Changing a nanobody against Sm D2, one candidate at a time

The target was small nuclear ribonucleoprotein Sm D2 from Parabasalia, possibly just one domain of it. The binding site lay across several strands and their neighbouring loops, where aliphatic and aromatic side chains mixed with a few polar and charged ones.

Target sequence: MTEDPQPEDSMEPSEMTNLQTGPMAPIVKAVYDKEPLLIALRSNRKLYGYIKAVDRHWNMILEHVIEITPTPAKPGQPAAAPIQRRINRLFLRGDNVICIYPNPKPIENSA

Starting nanobody, 118 residues: EVQLQESGGGLVQAGGSLRLSCAASGSISRIAVMGWYRQAPGKQREVVAVIDPFGDTYYVDSVKGRFTISRDNAKNTVYLQMNSLKPEDTAVYYCNVLLAGFSGSNEWGKGTLVTVSS

This is the structural model for those sequences.
Amino acid sequence: MTEDPQPEDSMEPSEMTNLQTGPMAPIVKAVYDKEPLLIALRSNRKLYGYIKAVDRHWNMILEHVIEITPTPAKPGQPAAAPIQRRINRLFLRGDNVICIYPNPKPIENSA
Amino acid sequence: EVQLQESGGGLVQAGGSLRLSCAASGSISRIAVMGWYRQAPGKQREVVAVIDPFGDTYYVDSVKGRFTISRDNAKNTVYLQMNSLKPEDTAVYYCNVLLAGFSGSNEWGKGTLVTVSS
Repeated sequence: MTEDPQPEDSMEPSEMTNLQTGPMAPIVKAVYDKEPLLIALRSNRKLYGYIKAVDRHWNMILEHVIEITPTPAKPGQPAAAPIQRRINRLFLRGDNVICIYPNPKPIENSA
Repeated sequence: EVQLQESGGGLVQAGGSLRLSCAASGSISRIAVMGWYRQAPGKQREVVAVIDPFGDTYYVDSVKGRFTISRDNAKNTVYLQMNSLKPEDTAVYYCNVLLAGFSGSNEWGKGTLVTVSS
């Protein structure tokens, strides 16, 4: 049984290079390019904001975030508009993340 | 700085249709949420429809099934397709965008008048 000890709060240069060539590559590029990202959370919240730092476990420091919280309908009441909240800085544990979208392509929502 | 240009308002008979457009100029990569609000004479401004960066939408109950919000991120433009218009829809319609980022802000258009005659 072997386990590699790993730095808990930092990435080695070789780890960053590996992330740049793997499935995290678009995320790493957005961090370097300072582009905002869309993040879906397990808590049914959505974040739109900037990743300042990320590790290989998806733990993140986010800045200048818009948090969007759906307001589900209650019995006898219609659904309300989603709650929108500005958060200047947020530490996000990776295990709360469902998915991350790099700056999304144009979307037309025609019915 | 973001500037909002609204268009598409006007006078229409009940049962008719209008398509509102609102183009935002400035920092495109920072627009998080786009929406349409309206204010009828003597009433408070109310939300009509909202669309988030995931493309998820919200509509006030009085317009569900009749209005459709959409956004074109390449053009930084939000649309409101209004079908089956009723006199109760008469109002000034305002475009709203919520910007993320260090200098982020909540920006409003100047409004476009929609009048629905019976």

All structures and effects here came from computation, and none from experiment. Residues were numbered sequentially along each chain, not by an antibody scheme. A script chose the changes, and each candidate was compared with the reference, meaning the best design up to that point.

1. The model suggested that L98E/L99G left affinity far lower than before. In the binder's CDR3, Leu98 had packed against target Ile66 and Gln84, while the backbone of Leu99 hydrogen-bonded to target Arg86. The candidate had no reliable pose. A charge beside isoleucine and a floppier backbone were both plausible causes.

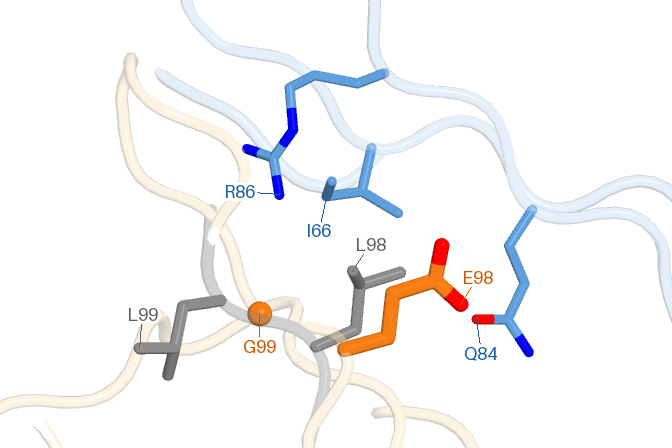
L98E/L99G overlaid on the reference pose near target Ile66, Gln84 and Arg86, with old side chains gray, new ones orange and target residues blue. Here and below, any dashes link polar atoms that lie close in one sampled model; the discussion ignores those that don't recur across predictions.

2. P53F/A100L seemed, in the prediction, to hurt binding badly. Pro53 in CDR2 had sat against target Leu38, Tyr48 and Ile68, and Ala100 in CDR3 had also touched Tyr48. Both replacements were hydrophobic but bigger, so crowding may explain why the model could not place this binder with confidence.

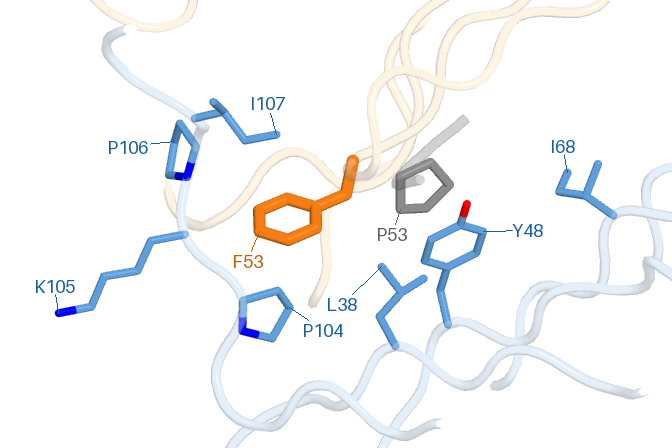
P53F with target Leu38, Tyr48, Ile68 and Pro104 to Ile107.

3. With Y58I/L98D, the predicted result was a large loss of binding, and no dependable pose emerged. The ring of CDR2's Tyr58 had lain along the target loop at Ala80, Ala81 and Pro82. Isoleucine lacked that flat face, while aspartate brought a charge to Leu98's spot by target Ile66. Either could have been responsible.

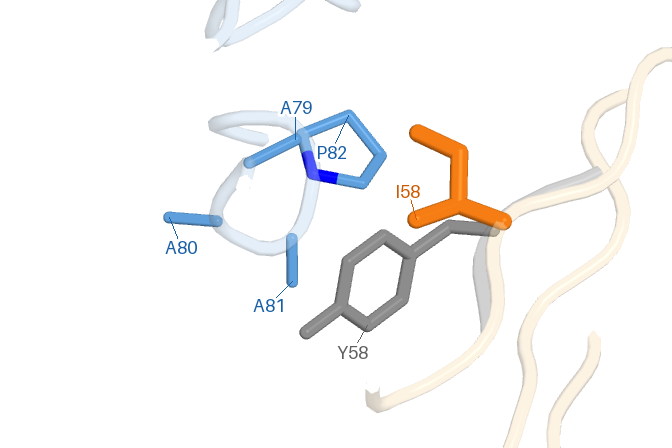
Y58I overlaid on the reference pose beside target Ala79 to Pro82.

4. Computed affinity fell sharply with A32L/L99R. Ala32 in CDR1 had nestled against target Tyr48 and Ile66, perhaps with no room for leucine. Arginine at 99 could in principle have kept the backbone bond to target Arg86, but it brought like charges close. The resulting pose was too uncertain to read.

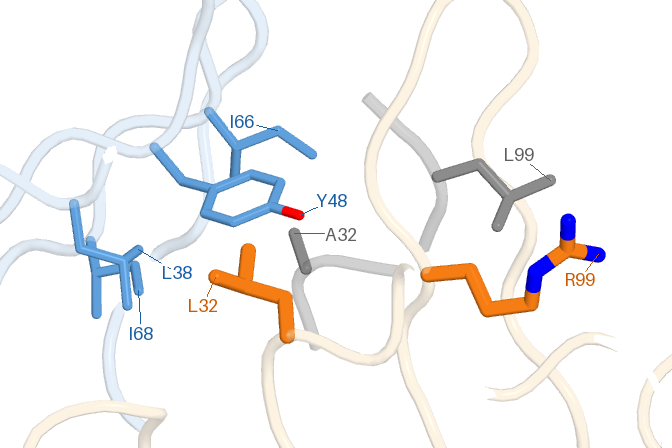
A32L/L99R with target Leu38, Tyr48, Ile66 and Ile68.

5. Y58R on its own was predicted to hurt binding severely, leaving no trustworthy complex. The target's alanines and proline beside Tyr58 offered no acidic partner for arginine. I inferred that a ring suited this nonpolar loop better than a flexible, charged chain.

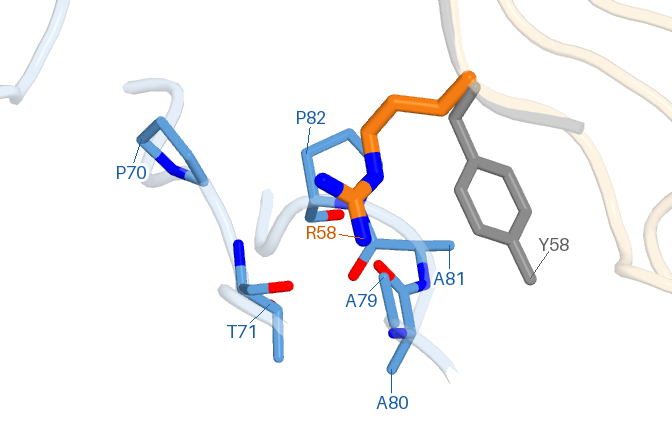
Y58R overlaid on the reference pose near target Pro70, Thr71 and Ala79 to Pro82.

6. Taking on P53M/L98V cost the binder heavily in predicted binding, and its placement became uncertain. Methionine gave up proline's rigidity against target Leu38, Tyr48 and Ile68, and valine shortened the reach toward target Ile66 and Gln84. Keeping both positions hydrophobic was evidently not enough.

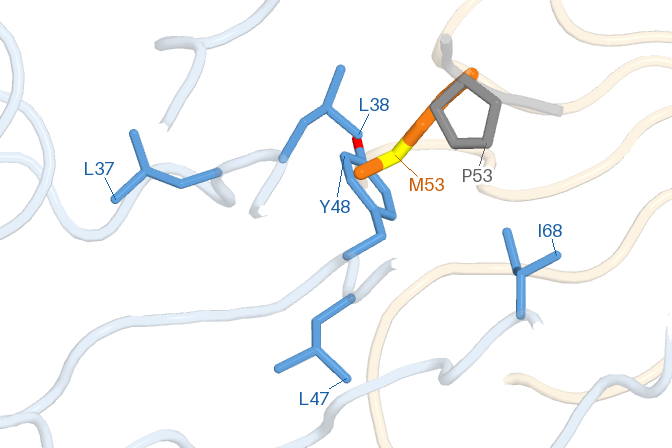
P53M overlaid on the reference pose among target Leu37, Leu38, Leu47, Tyr48 and Ile68.

7. The model put affinity far lower after V33P. Val33 in CDR1 had rested on target Ile68 and Gln84, and with proline there was no convincing pose. Proline removes a backbone NH and restricts the chain, so it may have distorted this end of the loop.

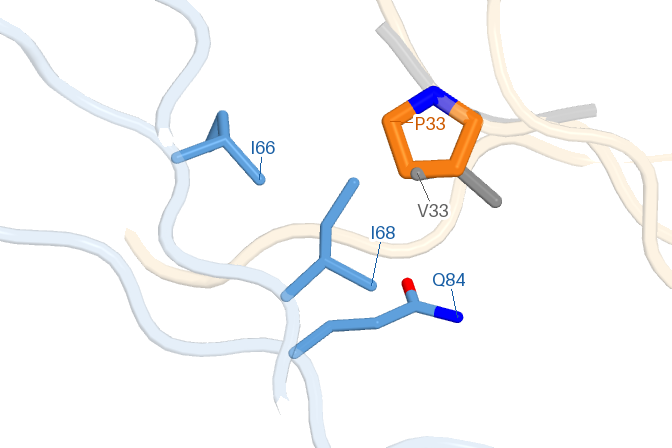
V33P overlaid on the reference pose by target Ile66, Ile68 and Gln84.

8. A100V appeared very harmful to modelled binding. The binder's Ala100 had touched target Tyr48, and just two extra methyl groups left the model unable to settle on a complex. Because this change came alone, it was good evidence that space here was tight.

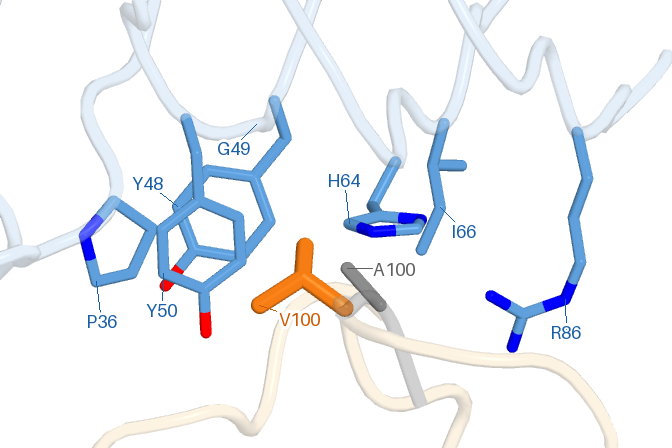
A100V with target residues including Tyr48, Tyr50, His64, Ile66 and Arg86.

9. G101S/G104T brought a large predicted loss of binding, again without a credible pose. In CDR3, Gly101 had only grazed target Tyr50, His64 and Arg86, and Gly104 had brushed Arg86. Such light contacts did not explain the loss, though the loop may have needed a backbone shape favored by glycine.

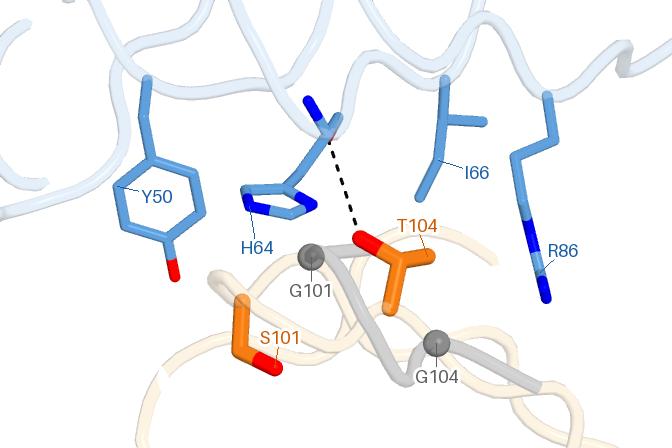
G101S/G104T near target Tyr50, His64, Ile66 and Arg86.

10. The model suggested that Y58F raised affinity. Phe58 kept tyrosine's contacts with target Ala80, Ala81 and Pro82 and added Ala79. Elsewhere, binder Asp52 gained packing on target Ile68, and framework Asp61 gained a hydrogen bond to the backbone of target Ala79. Dropping the hydroxyl while keeping the ring probably let the nonpolar loop settle closer. This candidate became the reference.

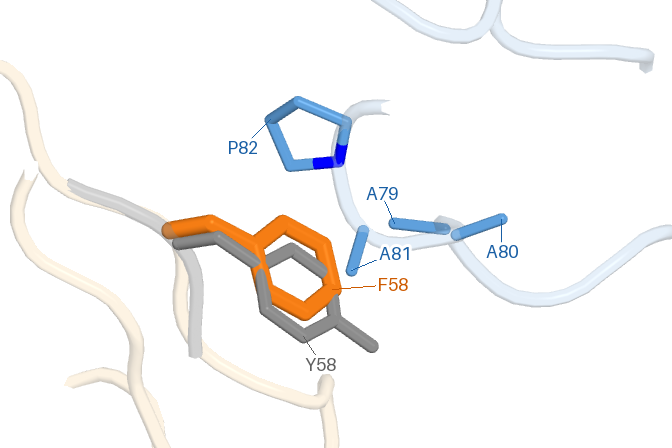
Y58F beside target Ala79, Ala80, Ala81 and Pro82.

11. L98R/F102S looked strongly detrimental to predicted binding, and no firm pose was found. Arginine replaced the leucine on target Ile66 and Gln84, not far from the positive Arg86, while serine removed the CDR3 ring that had leaned on target His64. Their effects could not be separated.

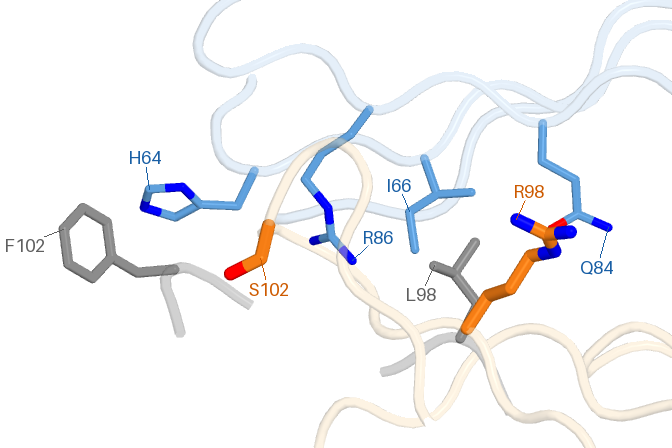
L98R/F102S overlaid on the reference pose near target His64, Ile66, Gln84 and Arg86.

12. With L98W/A100S, the expected result was much weaker binding. Tryptophan may have been too bulky for Leu98's place on target Ile66 and Gln84, and serine added a hydroxyl where alanine had met target Tyr48. The model gave no placement sound enough to check either idea.

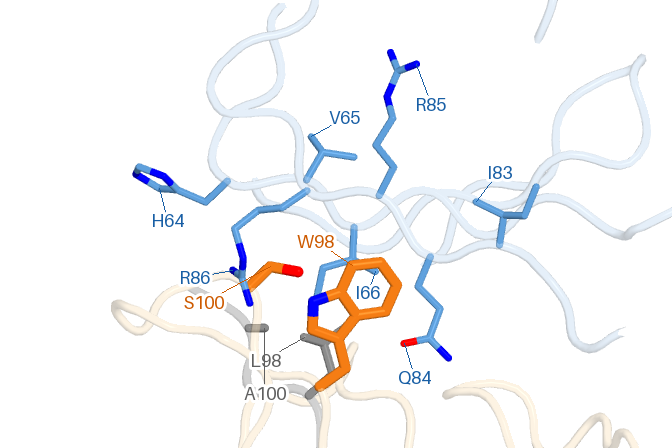
L98W/A100S overlaid on the reference pose by target His64 to Ile66 and Ile83 to Arg86.

13. Computed affinity rose with V33S/F102P. Ser33 traded valine's packing on target Ile68 and Gln84 for a hydrogen bond to Gln84, whose amide suits a hydroxyl partner. Pro102 still touched target His64 and may have stiffened CDR3, where Ser105 gained a backbone hydrogen bond to target Arg86. Neither change could claim the credit alone, and both went into the new reference.

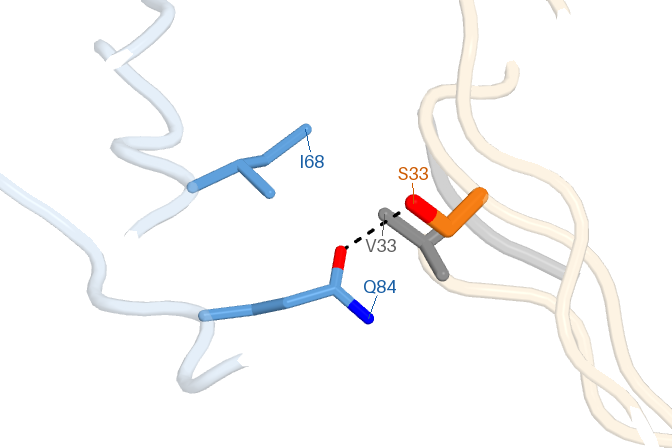
V33S beside target Ile68 and Gln84.

14. G26N/V50L seemed to help binding in the model. CDR1 position 26 made no lasting target contact before or after. In CDR2, Val50 had scarcely reached target Gln84, whereas the longer Leu50 packed on target Pro82. Binder Ser29 gained backbone hydrogen bonds to target Tyr48 and Asn103, and binder Gly101 paired backbone to backbone with target His64. Meanwhile binder Arg30 lost its salt bridge to target Glu35 and its packing on Pro36. Leucine was the more obvious contributor, but an indirect effect of Asn26 remained possible. The pair was carried forward.

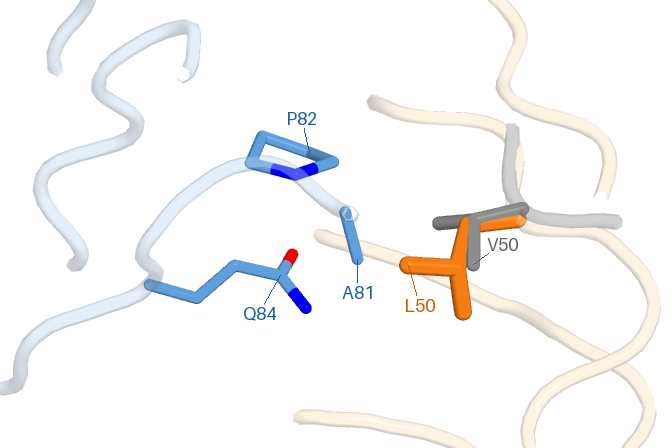
V50L near target Ala81, Pro82 and Gln84.

15. S33T led to a steep predicted loss of binding, with no reliable pose. Threonine kept the hydroxyl that binder Ser33 had offered target Gln84, and its extra methyl might have disturbed that bond. Yet similarly branched valine had been tolerated in earlier designs, so the contacts did not fully explain this result.

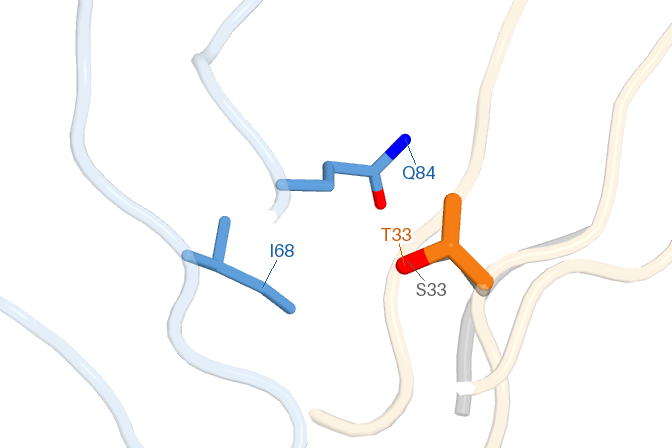
S33T overlaid on the reference pose beside target Ile68 and Gln84.

16. The model suggested that S33G/S105G lowered affinity. Gly33 lost the hydrogen bond to target Gln84 and made no steady contact, and binder Asp52 came off target Ile68. Position 105 only skimmed target Arg86 with either residue. That pointed toward position 33, although extra flexibility in CDR3 could also have mattered.

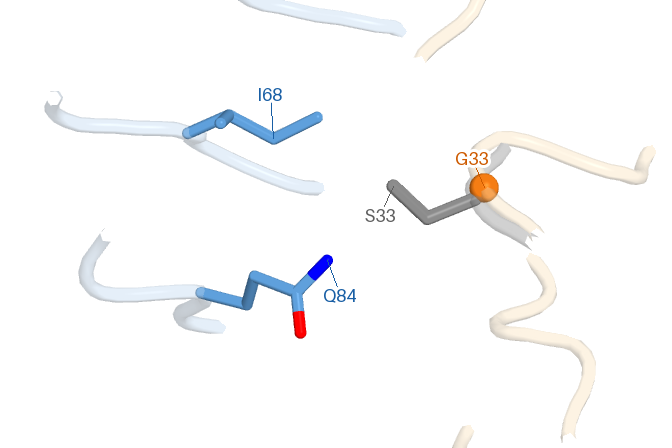
S33G beside target Ile68 and Gln84.

17. P102Y was predicted to hurt binding. Tyrosine touched target His64 just as proline had, but binder Ser29 lost its backbone bonds to target Tyr48 and Asn103, and framework Asn73 lost its packing on target Pro104. These distant losses suggested that proline helped set the way the whole nanobody sat. The reference stayed unchanged.

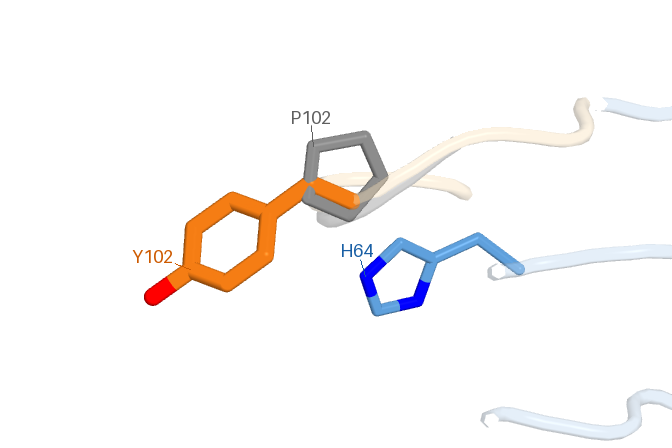
P102Y beside target His64.

The best design was candidate 14, which carried G26N/V33S/V50L/Y58F/F102P. It had a confidently modelled interface and was predicted to bind far better than the start.

Final sequence: EVQLQESGGGLVQAGGSLRLSCAASNSISRIASMGWYRQAPGKQREVVALIDPFGDTFYVDSVKGRFTISRDNAKNTVYLQMNSLKPEDTAVYYCNVLLAGPSGSNEWGKGTLVTVSS

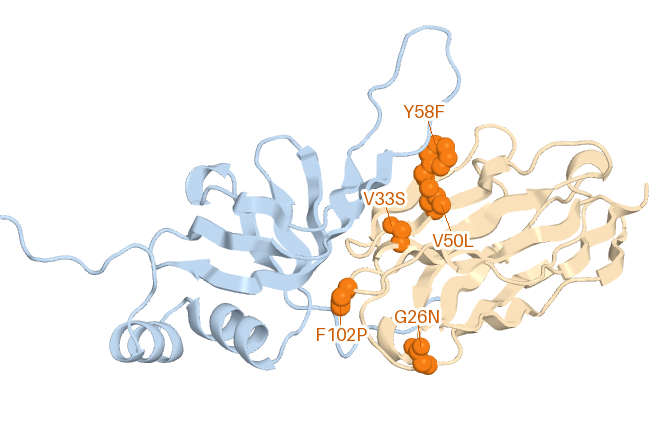
The whole final complex, with the target pale blue, the binder pale orange and side chains differing from the start as orange spheres.

For this target, the predictions favored compact binder residues against the patch formed by its Leu38, Tyr48, Ile66 and Ile68: Ala32, Pro53 and Ala100, with Leu98 alongside. Every candidate that replaced one of these fared far worse, though only A100V was tested alone. Binder Phe54 covered target Leu38, Ile39, Ala40, Lys46 and Tyr101, while Asp52 and Asp56 formed salt bridges to Lys46. Those three binder positions were never varied.

Along the target loop from Pro78 to Pro82, the predictions favored a plain aromatic ring at binder position 58, supported by Leu50 and Asp61. They also favored serine at 33 facing target Gln84 and proline at 102 against target His64, in a design that made backbone hydrogen bonds through Ser29, Leu99 and Gly101. The clearest things to avoid were valine at 100, arginine at 58, proline or threonine at 33, and tyrosine at 102. Paired changes also argued, less directly, against putting charge at 98 or replacing the CDR3 glycines.